Client: An arginine on one of the target's strands lies at the site this nanobody faces. The target is an SgcJ/EcaC family oxidoreductase from Pseudonocardia sp.

Target sequence: MTHPRAAKDADVDEIRRIVADIETGFNTKDGELTVRHFAEDGWSIGVTGVRVAGREALLDAHRTALAGPLRDQYARYRVGEIAFLRPDVAIAQKYAFATDPQGRPIELDHTMIALYVLVKDGGRWQVAARQNTMAPR

Starting nanobody: QVKLEESGGGLVQAGRSLRLSCAASEHLNNLLEVGWFRQAPGKERESVAVIDLYFGATSYADSVKGRFTISRDNAKKTLYLQMNSLKPEDTAVYYCAARKVTKSGKYSWGQGTQVTVSS

Here is the predicted structure of the unmutated complex.
Amino acid sequence: MTHPRAAKDADVDEIRRIVADIETGFNTKDGELTVRHFAEDGWSIGVTGVRVAGREALLDAHRTALAGPLRDQYARYRVGEIAFLRPDVAIAQKYAFATDPQGRPIELDHTMIALYVLVKDGGRWQVAARQNTMAPR
Amino acid sequence: QVKLEESGGGLVQAGRSLRLSCAASEHLNNLLEVGWFRQAPGKERESVAVIDLYFGATSYADSVKGRFTISRDNAKKTLYLQMNSLKPEDTAVYYCAARKVTKSGKYSWGQGTQVTVSS
Repeated sequence: MTHPRAAKDADVDEIRRIVADIETGFNTKDGELTVRHFAEDGWSIGVTGVRVAGREALLDAHRTALAGPLRDQYARYRVGEIAFLRPDVAIAQKYAFATDPQGRPIELDHTMIALYVLVKDGGRWQVAARQNTMAPR
Repeated sequence: QVKLEESGGGLVQAGRSLRLSCAASEHLNNLLEVGWFRQAPGKERESVAVIDLYFGATSYADSVKGRFTISRDNAKKTLYLQMNSLKPEDTAVYYCAARKVTKSGKYSWGQGTQVTVSS
């Protein structure tokens, strides 16, 4: 058993790694990696309000987009606030900034913001829900 | 399956404009992806302009970038393709296409509308 502060730090590190894996999956066009940490029944709402439910459906949606409209788009993610609503329930903010393939920033007329709801189950954090928003600059 | 019906095709002189419409049988926000494809005589069907509705991303074929604009009117369940500065090589049957959030991921297609660009 770890000290309470050390356990919270480990949870924060795991949540940051989850977001980092999604970034890596997006940039390498690896659809499986982008959904790996979603709960089996997890869901995501896209920027237009389309709801995609279930990790399998999310995988299909991500692979299709990454092979199509997103195949030449790249991003850097920044994790904002992480708040623990309960020891096993967290919410996290993520900001996404467009880049070229080398990671250099590209200026767009918008930024992408996501709210993640995460649940720790069986000692592992998973994304239970995600809401995406396209915010104008 | 979503039903799609194209309109707005025709014969047009090079350099002029044309706007295609596609009426859908359901709200566009029920769809994962919508777009326009075309097939010229003797060629394979190719994407022209596609909107991914989950990510909100739009892509265009290199041959139409800067000349064609895809747009939509959710209230009317309608997808548009504004085609400016038309060239003879844009001559094709244009198809509206959509995909739903399903495991099969198959496109639903309209019957197509002919666009013929004369020089």

How does the binder meet that arginine?

Consultant: Its Tyr54, in CDR2, hydrogen-bonds to it, Arg130, and to the target's Ser44. Numbering runs sequentially along each chain, without an antibody scheme. All structures and outcomes here come from computation, and none has been measured. Each round is compared with the reference, the best design so far.

Client: What do Tyr54→Ile and Ser59→Trp do in CDR2?

Consultant: Together they are predicted to be harmless but no help, so the reference stays. Ile54 loses both of those bonds but keeps a backbone bond to the target's Val47 and adds one to Asn132. Trp59 still packs on the target's Pro69 and also reaches Arg71. Gains and losses may cancel.

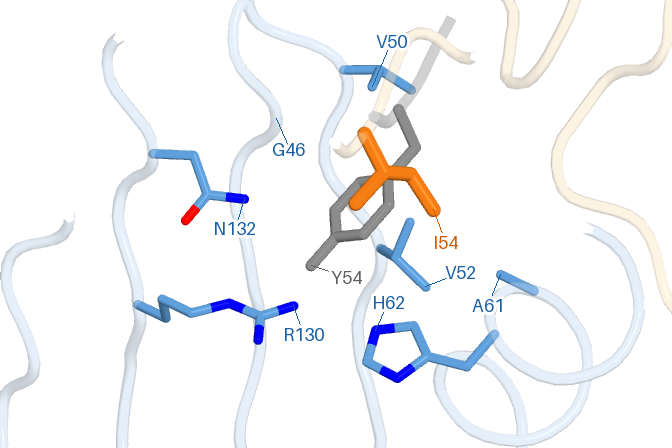
Tyr54→Ile near the target's His62, Arg130 and Asn132, with the old side chain gray, the new one orange and target residues blue. Each close-up shows one of several predicted models, with close polar atoms joined by dashes; the discussion ignores those that don't recur across predictions.

Client: And Leu32→Tyr in CDR1, with Ser59→Arg?

Consultant: The pair is predicted to destabilize the complex severely. Leu32 rested on the target's Ala61 and Ser59 on Pro69, but the variant has no reliable placement. Tyrosine's bulk or arginine's charge could be responsible.

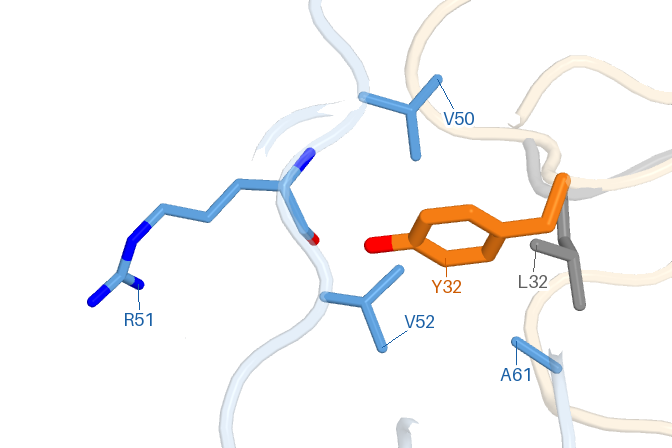
Leu32→Tyr, overlaid on the reference pose, near the target's Val52 and Ala61.

Client: What about Leu53→Ala in CDR2?

Consultant: It is expected to hurt. The backbone bond to the target's Thr48 survives, and neighbouring Tyr54 even gains contacts, so the contacts don't explain the loss. Leucine may support the loop's shape.

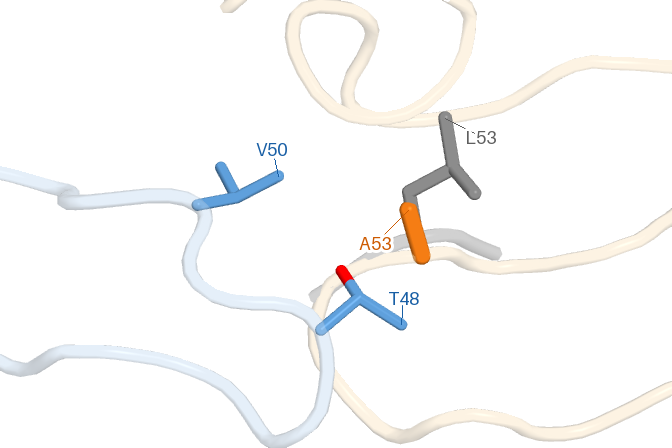
Leu53→Ala beside the target's Thr48 and Val50.

Client: How do Leu32→Ser and, in CDR3, Lys103→Gly fare?

Consultant: The modelled interface deteriorates. Small, polar serine gives up leucine's packing on the target's Ala61, while neither residue at 103 makes a lasting contact. The binder's Lys65 also nears the target's like-charged Arg71. Lost packing is a plausible cause, but it isn't isolated.

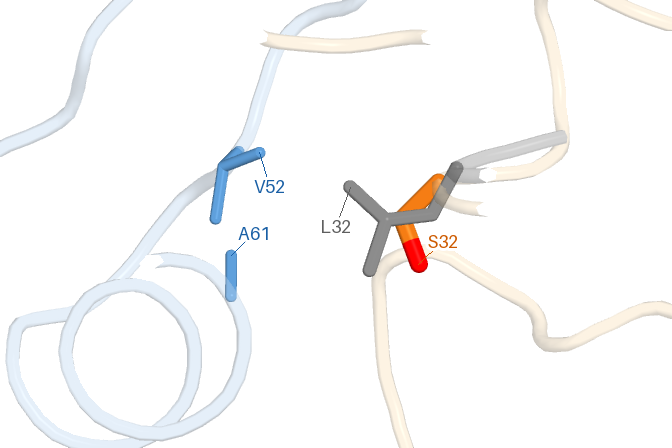
Leu32→Ser near the target's Val52 and Ala61.

Client: And Glu33→Gln in CDR1?

Consultant: It is expected to enhance affinity, and this becomes the reference. Glutamate only grazed the target's Thr64, whereas glutamine packs against it. The binder's Arg99 also gains a salt bridge to the target's Asp60, perhaps because a competing negative charge is gone.

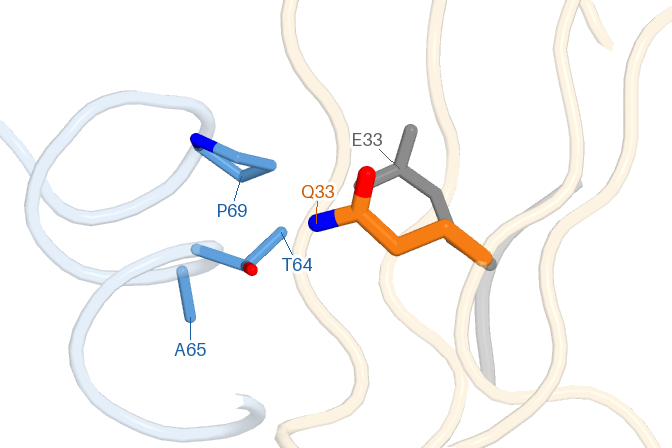
Glu33→Gln near the target's Thr64, Ala65 and Pro69.

Client: What comes of Thr58→Pro in CDR2 with Arg99→Met in CDR3?

Consultant: They are predicted to be very harmful. Thr58 only brushed the target's Pro69, but Arg99 bonded to both Asp60 and Thr64, and now no dependable pose emerges. Methionine cannot form a salt bridge, though proline might also distort the backbone.

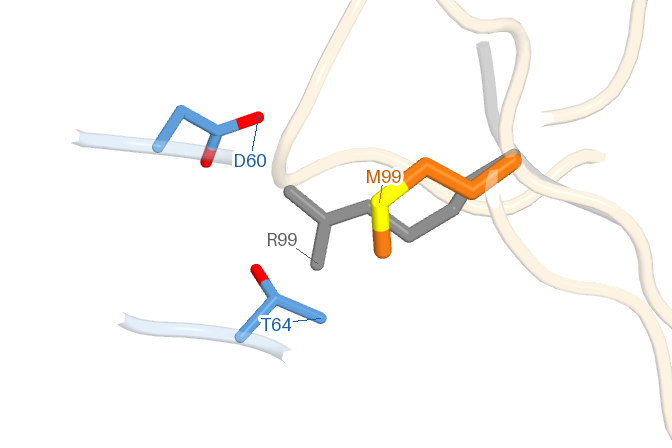
Arg99→Met, overlaid on the reference pose, near the target's Asp60 and Thr64.

Client: And Gln33→Phe with Arg99→Asn?

Consultant: They are expected to reduce affinity sharply, and the binder's position becomes uncertain. Both original residues touched the target's Thr64. Asparagine is short and uncharged, a poor partner for Asp60, and phenylalanine may crowd the helix. Their effects can't be separated.

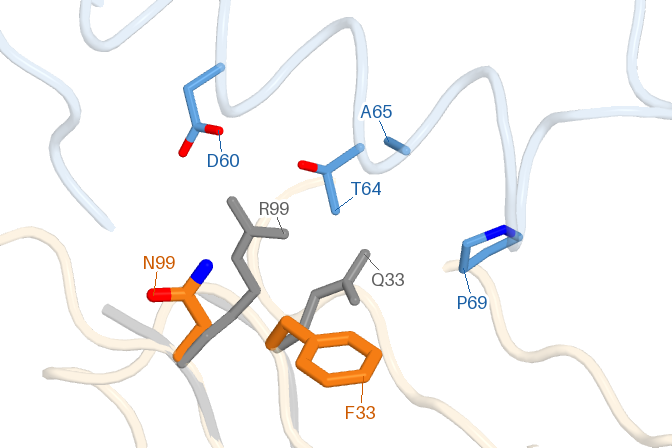
Arg99→Asn and Gln33→Phe, overlaid on the reference pose, near the target's Asp60, Thr64 and Pro69.

Client: What does Gln33→Val do?

Consultant: It is predicted to be neutral, and Gln33 stays. Valine scarcely reaches the target's Thr64, and the binder's Asp52 loses its packing on Pro69. That suggests shedding glutamate's charge mattered more than glutamine's own contact.

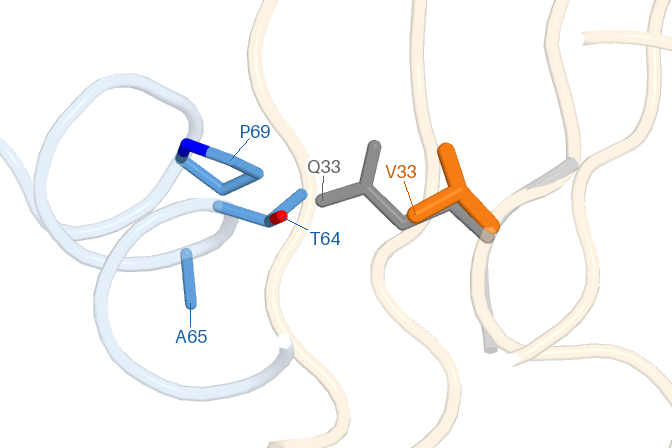
Gln33→Val near the target's Thr64, Ala65 and Pro69.

Client: And Arg99→Leu?

Consultant: It is expected to hurt badly, leaving no convincing pose. Leucine can supply neither the salt bridge to the target's Asp60 nor the side-chain hydrogen bond to Thr64. This mutation comes alone, so losing arginine could also account for the earlier paired losses at 99.

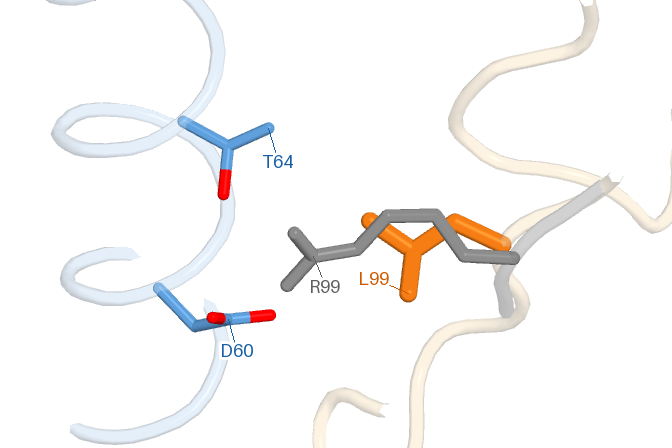
Arg99→Leu, overlaid on the reference pose, near the target's Asp60 and Thr64.

Client: What about Thr102→Gly in CDR3?

Consultant: The modelled interface improves, making this the reference. Both residues merely skim the target's Asp60, so contacts offer no explanation. Glycine may let the loop bend more comfortably.

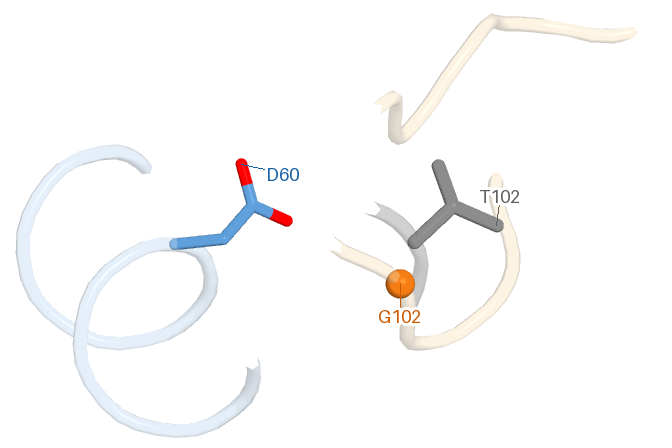
Thr102→Gly near the target's Asp60.

Client: How do Leu53→Val and Gly102→Thr compare?

Consultant: They are predicted to destabilize the complex. Val53 keeps the backbone bond to the target's Thr48 and adds packing on its Val50, while position 102 still hardly meets Asp60. Undoing the previous round probably costs something, so valine's own effect is unclear.

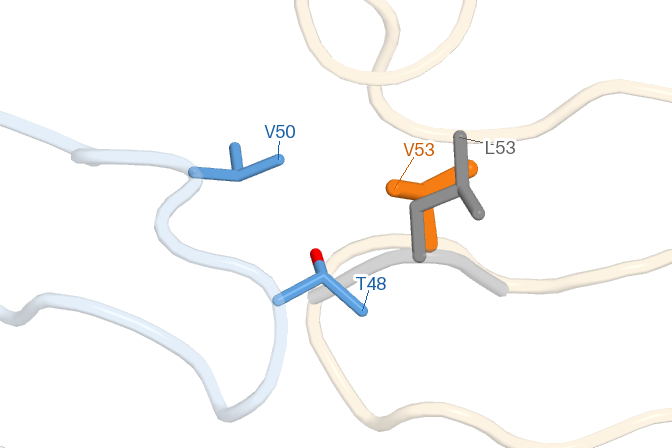
Leu53→Val beside the target's Thr48 and Val50.

Client: And Arg99→Lys with Ser104→Asn, both in CDR3?

Consultant: The pair is predicted to be helpful, and both join the reference. Lysine, also long and positive, preserves the bonds to the target's Asp60 and Thr64. Position 104 has no steady contact before or after. The contacts don't reveal which mutation brings the gain.

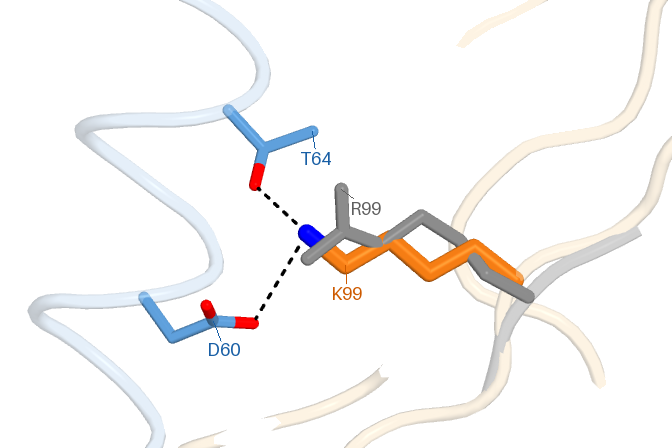
Arg99→Lys near the target's Asp60 and Thr64.

Client: What does Tyr107→Phe do in CDR3?

Consultant: It is expected to leave affinity about the same, and isn't carried forward. Neither ring engages the target steadily, so the hydroxyl presumably has little to do there.

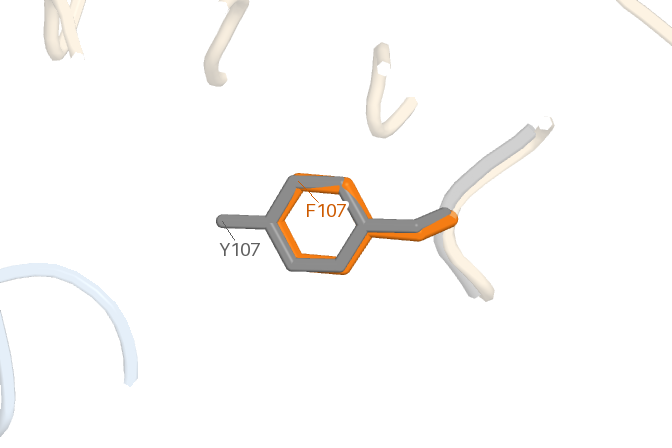
Tyr107→Phe, with no target residue close enough to draw.

Client: And Tyr54→Gln?

Consultant: The modelled interface holds level, so tyrosine stays. Glutamine keeps the backbone bond to the target's Val47 but loses the bonds to Ser44 and Arg130 and the ring's packing. New packing by the binder's Asp52, Leu53 and Ala57 may compensate.

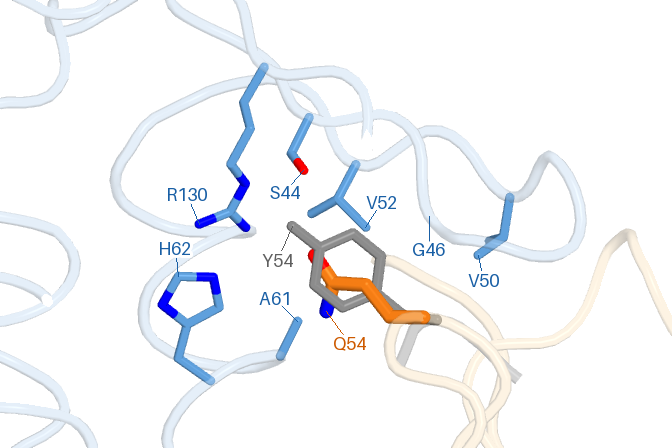
Tyr54→Gln near the target's Ser44, His62 and Arg130.

Client: What about Asn29→Asp in CDR1 with Phe55→Leu in CDR2?

Consultant: Together they are expected to help, and they enter the reference. Asn29 barely reached the target's Thr48, whereas Asp29 packs on it and makes a backbone hydrogen bond. Leu55 keeps phenylalanine's contact with the target's Leu70 but gives up His62 and Ala65. The binder's Gln33 gains a bond to the backbone of Thr64. A smaller side chain may let the loops settle, though neither mutation can take sole credit.

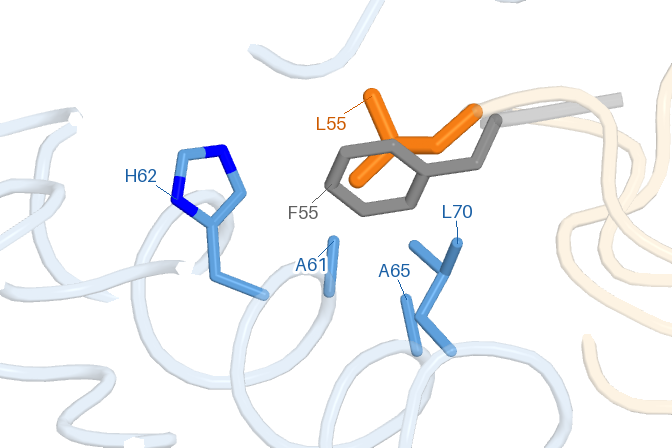
Phe55→Leu near the target's His62, Ala65 and Leu70.

Client: And Tyr54→Met?

Consultant: It is predicted to be harmful. Methionine retains the Val47 backbone bond and much of the packing, but loses hydrogen bonds to the target's Ser44, His62 and Arg130. The binder's Gln33 and Leu53 lose their hydrogen bonds too. Since isoleucine and glutamine were tolerated earlier, this reference may depend more on tyrosine, which here also engages His62.

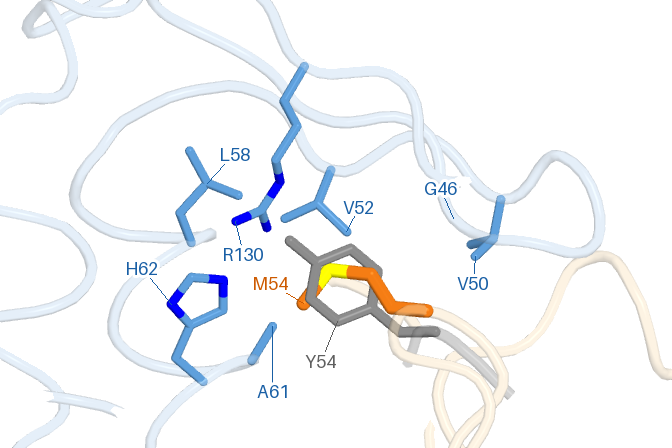
Tyr54→Met near the target's Val52, His62 and Arg130.

Client: How do Leu31→Ile in CDR1 and Gly56→Asp in CDR2 fare?

Consultant: They are expected to reduce affinity. Position 31 only grazes the target's Val50 either way. Asp56 presses on its Val47 and Thr48, where glycine hardly touched, and the binder's Asp29 loses Thr48 while Gln33 loses its hydrogen bond. The added side chain may displace the loops, but isoleucine could contribute.

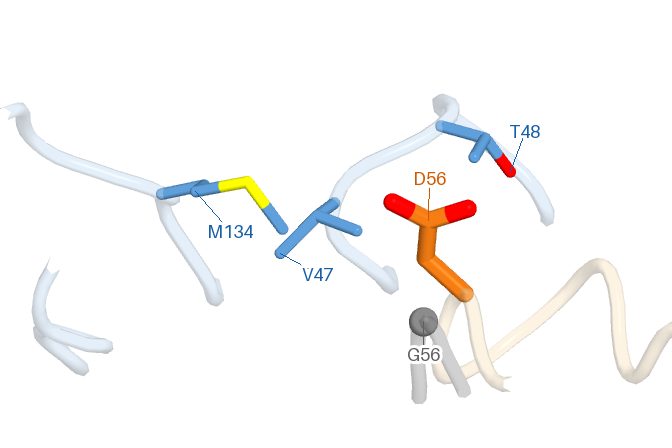
Gly56→Asp near the target's Val47, Thr48 and Met134.

Client: Which design comes out best overall?

Consultant: The one carrying Asn29→Asp, Glu33→Gln, Phe55→Leu, Arg99→Lys, Thr102→Gly and Ser104→Asn. It is predicted to bind far better than the start, with a confidently modelled interface.

Final sequence: QVKLEESGGGLVQAGRSLRLSCAASEHLDNLLQVGWFRQAPGKERESVAVIDLYLGATSYADSVKGRFTISRDNAKKTLYLQMNSLKPEDTAVYYCAAKKVGKNGKYSWGQGTQVTVSS

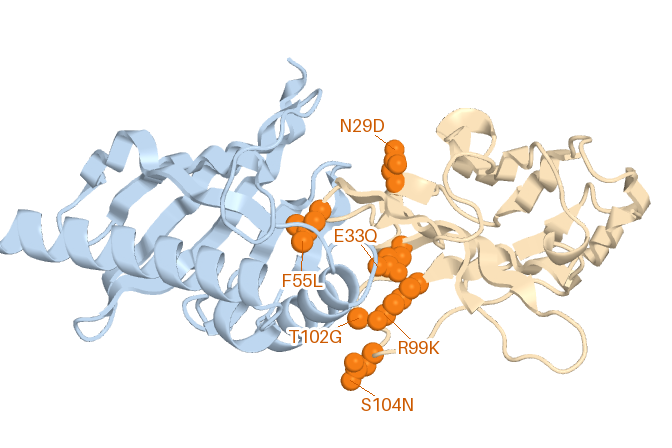
The final complex, with the target pale blue, the binder pale orange and the changed side chains as orange spheres.

Client: So what does this target want from a binder?

Consultant: Above all, the predictions favor a long, positive side chain at binder position 99, facing the target's Asp60 and Thr64, and an uncharged glutamine or valine at 33. In CDR2, they favor Leu53 and Tyr54, whose backbones bond to the target's Thr48 and Val47. Tyrosine also reaches Ser44, His62 and Arg130, though its advantage seems to depend on the surrounding design.

The best model also sets the binder's Leu32, Leu55 and Asp29 against the target's Ala61, Leu70 and Thr48 respectively, and has glycine at 102. The predictions argue against uncharged residues at 99, glutamate at 33, alanine at 53 and methionine at 54. More tentatively, because those mutations came in pairs, they discourage replacing Leu32 or Gly56.